Researcher: The target is hemerythrin from Ignavibacteriota, with this sequence: MEESMALINWEEKFQVNLNLIDNQHKKLVAILNRLHESMSKGKGGEVLESVIKDLITYTKTHFADEEKLMIENKYSQYDSHFIEHSNFITKVEQVYNDLSAGKIGLSMELMYFLKNWLLNHIMVVDKKFGDFMQTKSCA

The starting binder is a nanobody, numbered sequentially along its chain: QVQLQESGGGLVQPGGSLRLSCAASGTNLSLNNVGWYRQAPGKERELVASINPVDTAVYAESVEGRFTISRDNVKNTLYLQMNSLKPEDTAMYYCRDFRRKSWGQGTQVTVSS

In silico complex, binder last:
């Protein structure tokens, strides 16, 4: 039925209307969907670790690009946004470490945590920055 | 009660270096998102550098390559190493724990040409 039994189906409401950032958000969604698909197909731990490592690497790149944009544009909510990024990176790195050490397996509970965090971050936290940038780019 | 005390400012010639310190009490800087801000006379306070609990640092473009943010977890102290100083770096410098709204007195850095 739903062959894309994808954890996240991209929707237009996810857009924050900054081309670079929107494209990076689509890439993050794709990586999460790949992780979910690999887990659902029973892929071995090395495959799951590889996909989580891709998630961490790309997330750090994405966050760095956003953070630099925020600093250069003097975004007033940079501090709270930086905290949001830090909390997520810390969580995903802990997951990677625990998985690599054999302390946990990847679970649907964890996948839903990652999904919900990412979507809330995109639709609420990043949207505020996107709105700020639209007013700022006219100036 | 959280307290942050900035020090290490002073008068320096262009091209010189200074190391600012921010001693903390009532909070653990190694677990927090923290940073340095500066405010020049007549200008808005601006972020200079920030660092998260996993030591990822981000810098304003105007200081990147010249300034380095770091911390000493044993001393619970945040640092800003400032090299190749320019007159434009003249400002009152403040450290901040990003979860707090209050500002300390800061430390003055003056780069005279």
């Amino acid at each position: 039925m739903e062959e894309s039994m994808a954890l996240i189906n991209w929707e237009e409401k996810f857009q924050v209307n900054l081309n670079l950032i929107d494209n990076q958000h689509k890439k993050l969604v794709a990586i999460l969907n790949r992780l979910h698909e690999s887990m659902s197909k029973g892929k071995g731990g090395e495959v799951l670790e590889s996909v989580i490592k891709d998630l961490i690497t790309y997330t750090k790149t994405h966050f760095a690009d956003e953070e630099k944009l925020m600093i250069e544009n003097k975004y007033s909510q940079y501090d709270s946004h930086f905290i949001e990024h830090s909390n997520f990176i810390t969580k995903v790195e802990q997951v990677y470490n625990d998985l690599s050490a054999g302390k946990i397996g990847l679970s649907m509970e964890l996948m839903y945590f990652l999904k919900n965090w990412l979507l809330n971050h995109i639709m609420v936290v990043d949207k505020k920055f996107g709105d700020f940038m639209q007013t700022k780019s006219c100036a | 009660q959280v307290q942050l005390q900035e020090s290490g400012g002073g008068l320096v010639q262009p091209g010189g270096s200074l190391r600012l310190s921010c001693a903390a009490s009532g909070t653990n800087l190694s677990l927090n998102n923290v940073g340095w801000y500066r405010q020049a006379p007549g200008k808005e306070r601006e972020l200079v550098a920030s660092i998260n609990p996993v030591d990822t640092a981000v810098y304003a473009e105007s200081v990147e390559g010249r300034f380095t943010i770091s911390r000493d977890n044993v001393k619970n102290t945040l640092y800003l190493q400032m090299n190749s100083l320019k007159p434009e770096d003249t400002a009152m410098y403040y450290c901040r724990d990003f979860r707090r709204k209050s500002w300390g007195q800061g430390t003055q850095v003056t780069v005279s040409s």

Modeller: Every structure and outcome here comes from computed predictions of the complex, and none is measured.

Researcher: The first mutant pairs P53H with Y59R in the binder's CDR2. P53 grazes the target's S86, and Y59 grazes its I71. Does this pair gain affinity?

Modeller: No, it reduces predicted affinity, and the mutant has no reliable placement on the target. Losing proline's rigidity or adding a positive charge might disturb the loop, but the effects can't be separated.

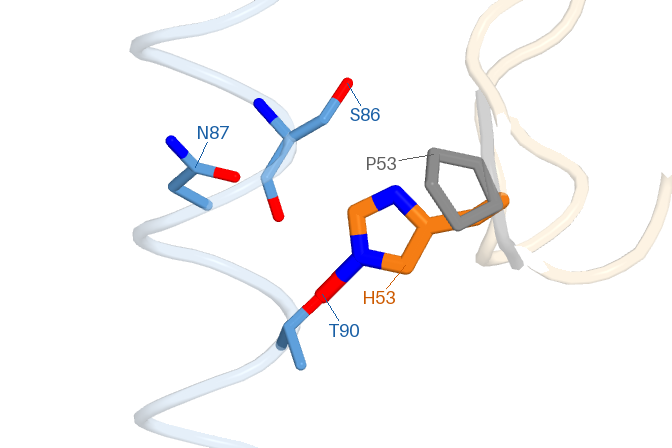
P53H near the target's S86, N87 and T90, with the old side chain gray, the new one orange and target residues blue. In every panel, a dashed line is a polar contact in that particular model; a bond that most other predictions lack is treated as absent in the text.

Researcher: Binder N33, in CDR1, lies against the target's F82 and I83 and hydrogen-bonds to S86. Binder S50, in CDR2, touches F82 and hydrogen-bonds to Y78. With N33Y and S50V, would the complex be more or less stable?

Modeller: Less stable, by prediction, with an uncertain binding position. Valine lacks serine's hydroxyl, and tyrosine is much larger than asparagine, so lost hydrogen bonds and crowding are both plausible.

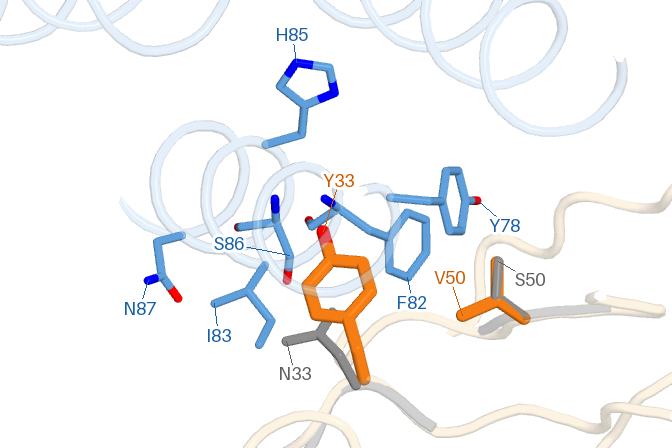
N33Y and S50V overlaid on the earlier pose, near target residues including Y78, F82, I83 and S86.

Researcher: R96 in CDR3 forms a salt bridge with the target's D79. After R96F, does the binder bind more or less avidly?

Modeller: Less avidly, the prediction suggests, and no dependable pose emerges. Phenylalanine probably leaves the D79 carboxylate facing a nonpolar ring with no replacement partner.

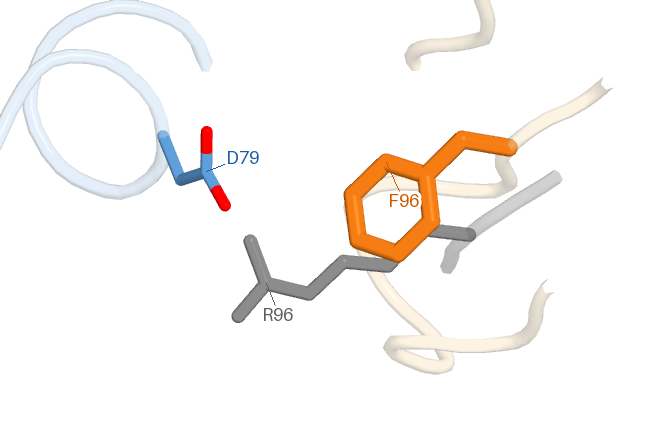
R96F beside the target's D79.

Researcher: Take Y59L alone, where the binder's tyrosine only brushes the target's I71. True or false: it strengthens binding.

Modeller: False; predicted binding is essentially unchanged. Leucine skims the target's K68 and I71, so the aromatic ring seems dispensable. The starting design remains the running best.

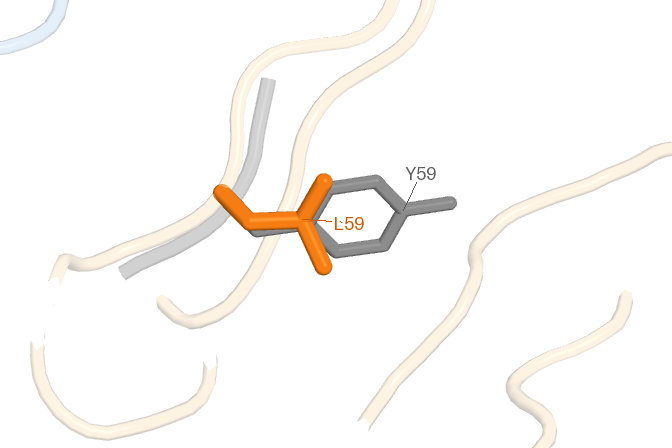
Y59L, with no target residue near enough to draw.

Researcher: F98 in CDR3 rests against the target's Y78, D79, F82 and I83. Is F98D a gain-of-affinity substitution?

Modeller: No, predicted affinity falls sharply, and the binder's placement becomes unreliable. Aspartate removes a ring from a largely hydrophobic patch and would bring a negative charge near D79. Both probably hurt.

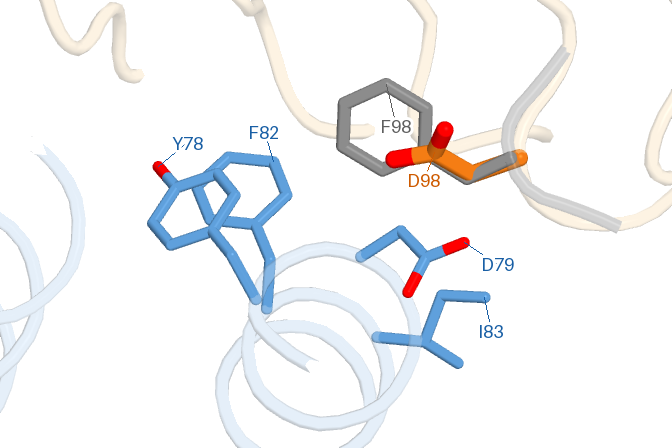
F98D overlaid on the earlier pose, with the target's Y78, D79, F82 and I83.

Researcher: I51 in CDR2 lightly touches the target's F82, while R96 pairs with D79. If I51E and R96Q went into the binder, would the complex be more or less stable?

Modeller: About equally stable in the model, so neither is kept. E51 still just reaches F82, and Q96 has no consistent target contact. The binder's K101 now forms a salt bridge with D79, which may compensate. That suggests D79 benefits from a positive partner that need not come from position 96.

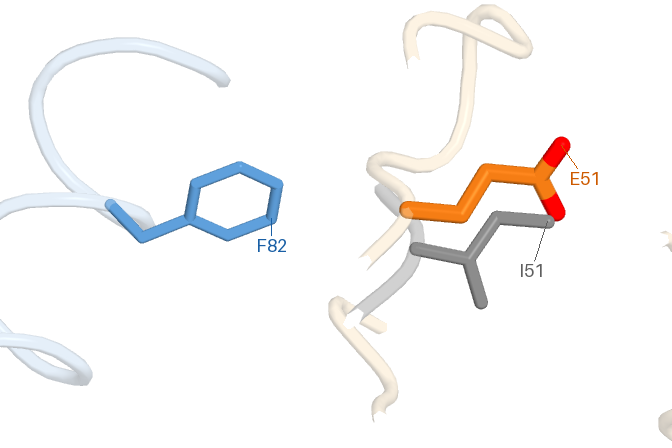
I51E near the target's F82.

Researcher: V58 in CDR2 sits against E67, K68 and I71 on a target helix, and its neighbor Y59 grazes I71. After V58A with Y59P, is binding more or less avid?

Modeller: Much less avid, as predicted, with no trustworthy pose. Alanine would cover less of the helix, while proline removes a backbone hydrogen-bond donor and may distort the strand. Either could be responsible.

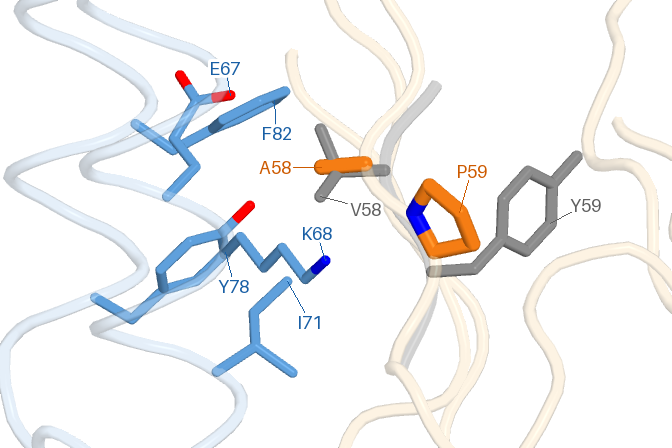
V58A and Y59P, with the target's E67, K68, I71, Y78 and F82.

Researcher: Binder S50 hydrogen-bonds to the target's Y78 and touches F82. V54, also in CDR2, just reaches I89, T90 and E93. True or false: S50F with V54K strengthens binding.

Modeller: False; predicted binding gets far weaker, and the pose is unresolved. Both mutants that replace S50 lose its hydroxyl and fare worse, which fits a need for a small polar residue. Each has a second substitution, though, and here the lysine could also be at fault.

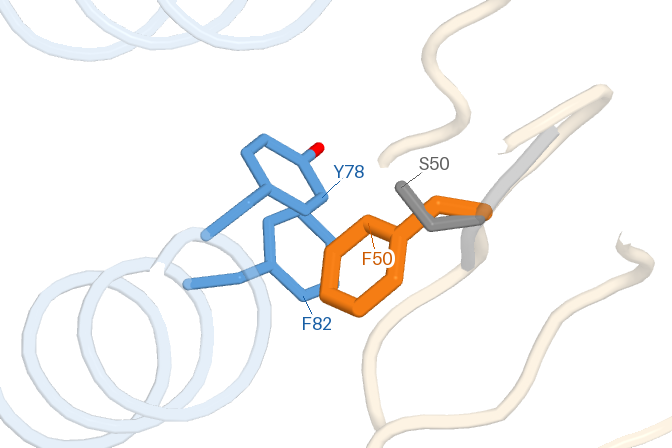
S50F overlaid on the earlier pose, with the target's Y78 and F82.

Researcher: Binder P53 and Y59 make only glancing contacts, with the target's S86 and I71 respectively. Does P53G with Y59I gain affinity?

Modeller: No, it greatly reduces predicted affinity, leaving no credible placement. Such light contacts don't explain the loss. Glycine may loosen CDR2, but isoleucine's branching next to the backbone could matter too, even though leucine is tolerated there.

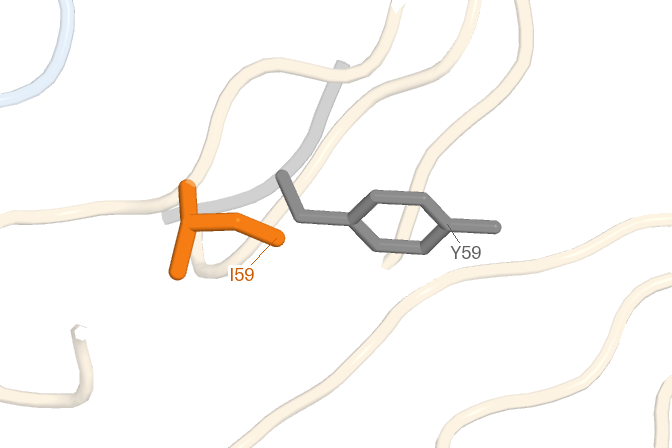
Y59I, with no target residue close enough to show.

Researcher: Binder I51 has just that marginal contact with the target's F82. With I51F, would the complex be more or less stable?

Modeller: About equally stable, according to the prediction, and the running best stands. The larger ring still only brushes F82, so this position seems poorly placed to add contact.

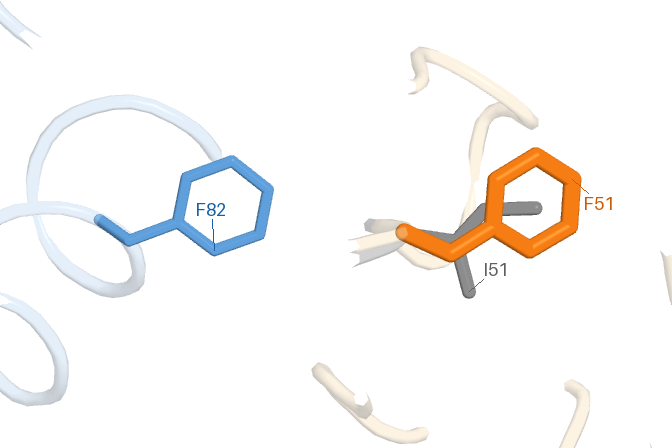
I51F near the target's F82.

Researcher: Binder F98 covers the target's Y78, D79, F82 and I83. After F98R, does it bind more or less avidly?

Modeller: Far less avidly, it seems from the model, which can't settle on a pose. Arginine could in principle pair with D79, but it fares badly just as aspartate does. Loss of the hydrophobic ring is the likely common cause.

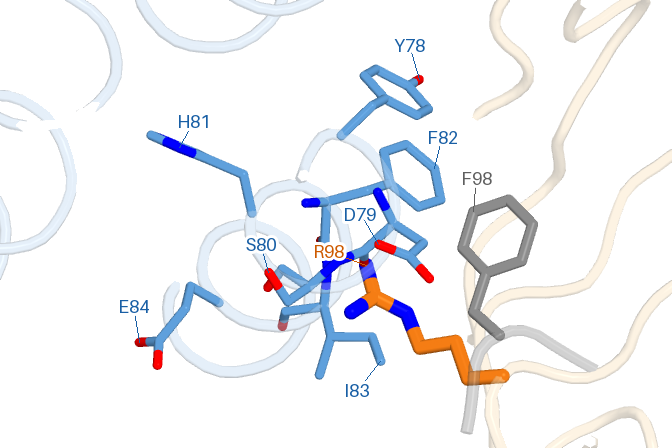
F98R overlaid on the earlier pose, with target residues Y78 through E84.

Researcher: N32 in CDR1 has no persistent contact with the target. True or false: N32L strengthens binding.

Modeller: True, predicted binding improves greatly, and this mutant becomes the running best. L32 makes no lasting target contact either, so contacts don't explain the gain. It may help shape CDR1 and position the neighboring N33, though that is conjecture.

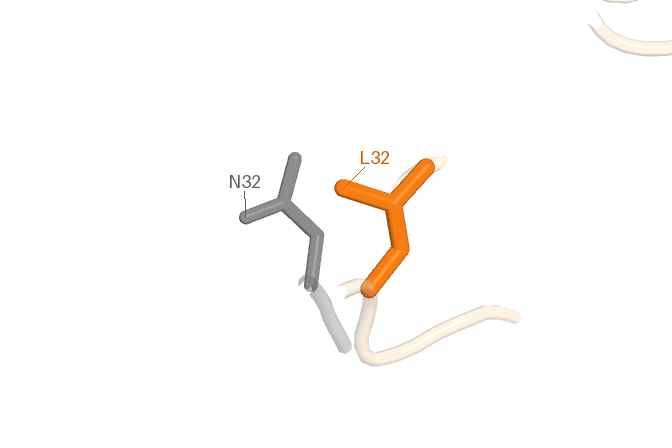
N32L, with no target residue within drawing range.

Researcher: On the N32L background, P53 grazes the target's S86. Is P53N a gain-of-affinity substitution?

Modeller: No, it reduces predicted affinity. Yet N53 hydrogen-bonds to the target's S86 and T90, and binder V54 now leans on I89. Proline's restraint of the loop may be worth more than those additions, which would fit the histidine and glycine mutants too.

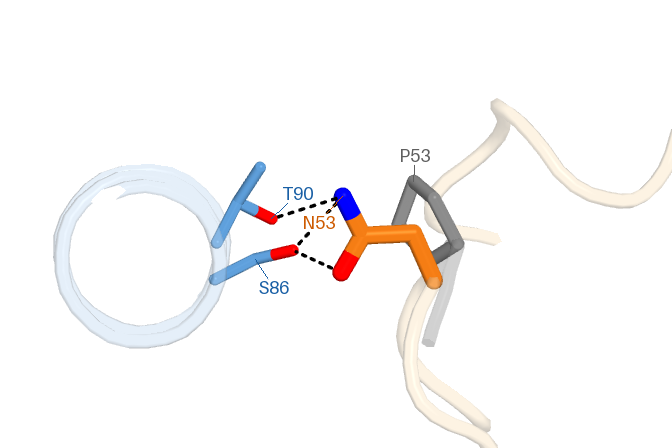
P53N beside the target's S86 and T90.

Researcher: If F98N went into the running best, replacing the ring against the target's Y78, D79, F82 and I83, would the complex be more or less stable?

Modeller: Much less stable in the prediction, with no well-defined pose. Asparagine is neutral, so charge alone can't account for the losses here. The patch apparently needs a broad nonpolar face.

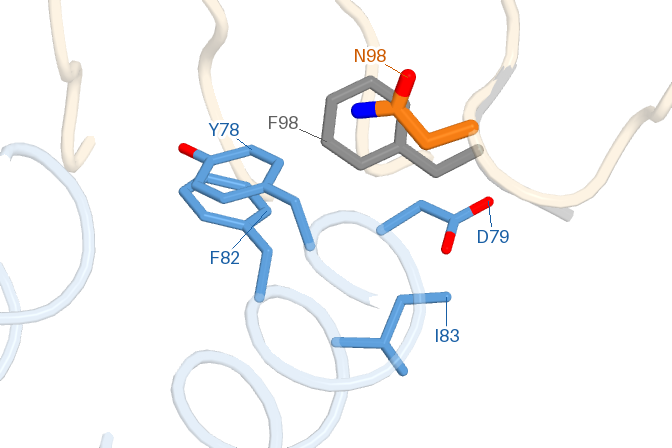
F98N overlaid on the earlier pose, with the target's Y78, D79, F82 and I83.

Researcher: Binder P53 brushes the target's S86, and V58 nestles against E67, K68 and I71. After P53V with V58Y, is binding more or less avid?

Modeller: Far less avid, the model suggests, and the placement is doubtful. Tyrosine may be too bulky against that helix, but the proline is also gone, so the blame can't be assigned.

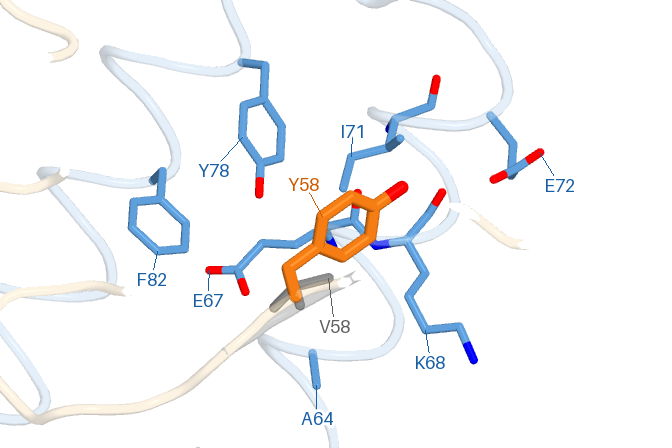
V58Y overlaid on the earlier pose, near target residues including A64, E67, K68 and I71.

Researcher: L29 in CDR1 has no regular target contact, and V54 in CDR2 skims the target's I89, T90 and E93. True or false: L29P with V54I strengthens binding.

Modeller: True, predicted binding improves, and both join N32L in the running best. P29 stays off the target, while I54 fits against K60, I89 and E93. Binder V58 also gains contact with A64, and R99 gains a hydrogen bond to N87. Isoleucine's extra carbon plausibly fills space between I89 and the nonpolar stems of K60 and E93. Proline might also stiffen CDR1, so neither gets sole credit.

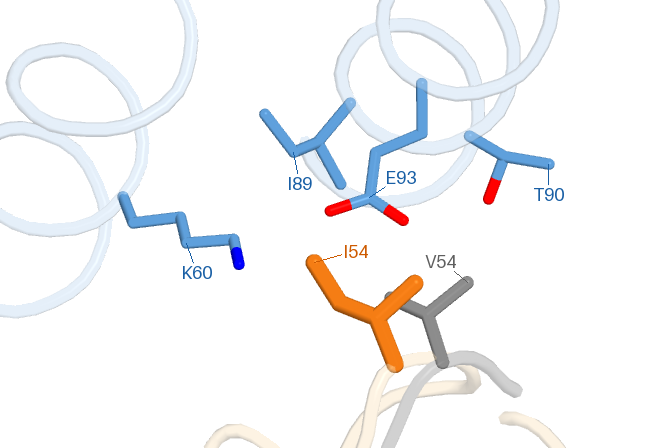
V54I among the target's K60, I89, T90 and E93.

Researcher: In CDR3, F98 lies on the target's Y78, D79, F82 and I83, while R99 touches I83 and hydrogen-bonds to N87. Does F98Y with R99W gain affinity?

Modeller: No, predicted affinity drops steeply, and no convincing pose remains. Tyrosine's hydroxyl may not fit the patch, or tryptophan may crowd it and forfeit the N87 bond. The pairing leaves open whether tyrosine alone is tolerated.

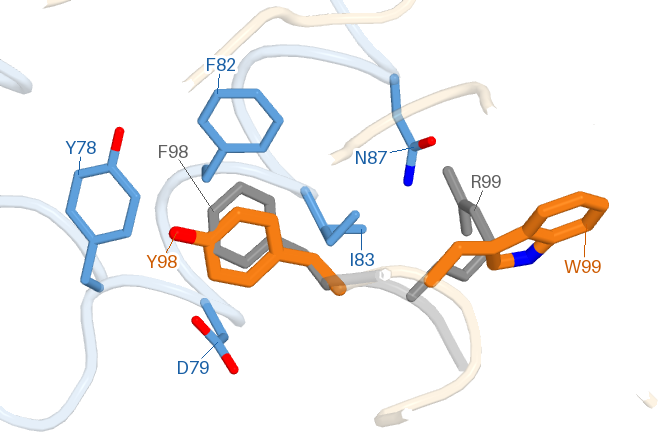
F98Y and R99W overlaid on the earlier pose, with the target's Y78, D79, F82, I83 and N87.

Researcher: Which design is best overall?

Modeller: The one carrying L29P, N32L and V54I. It is predicted to bind far better than the start, with a confidently modelled interface: QVQLQESGGGLVQPGGSLRLSCAASGTNPSLLNVGWYRQAPGKERELVASINPIDTAVYAESVEGRFTISRDNVKNTLYLQMNSLKPEDTAMYYCRDFRRKSWGQGTQVTVSS

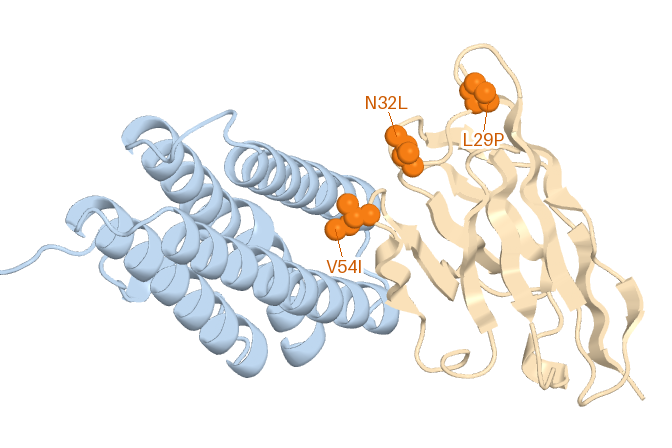
The final complex, with the target pale blue, the binder pale orange and side chains that differ from the start as orange spheres.

Researcher: What does this target want from a binder?

Modeller: The predictions favor nonpolar cover for its helical face, especially Y78, F82 and I83. Binder F98 has the clearest support, since charged and polar replacements all cost heavily. Framework L47 lies against the target's I71 and Y78, while the compact aliphatic side chains of V58 and I54 cover the areas around I71 and I89.

Around these, the favored design keeps small polar residues: binder N33 bonds to S86, S50 bonds to Y78, and both join N52 against F82. The target's D79 appears to want a positive partner, here R96, and also takes a hydrogen bond from framework Y37. Binder R99 reaches N87, E64 pairs with K68, and the backbone of E61 bonds to E72 despite their like charges.

The predictions also favor proline at 53 and leucine at 32, perhaps for loop shape, whereas changes at 51 offer little. They argue against removing the ring at 98, leaving D79 unpaired, or trading P53 for extra hydrogen bonds. Bulky replacements at 33, 50, 58 and 99 also look risky, though that evidence comes only from paired substitutions.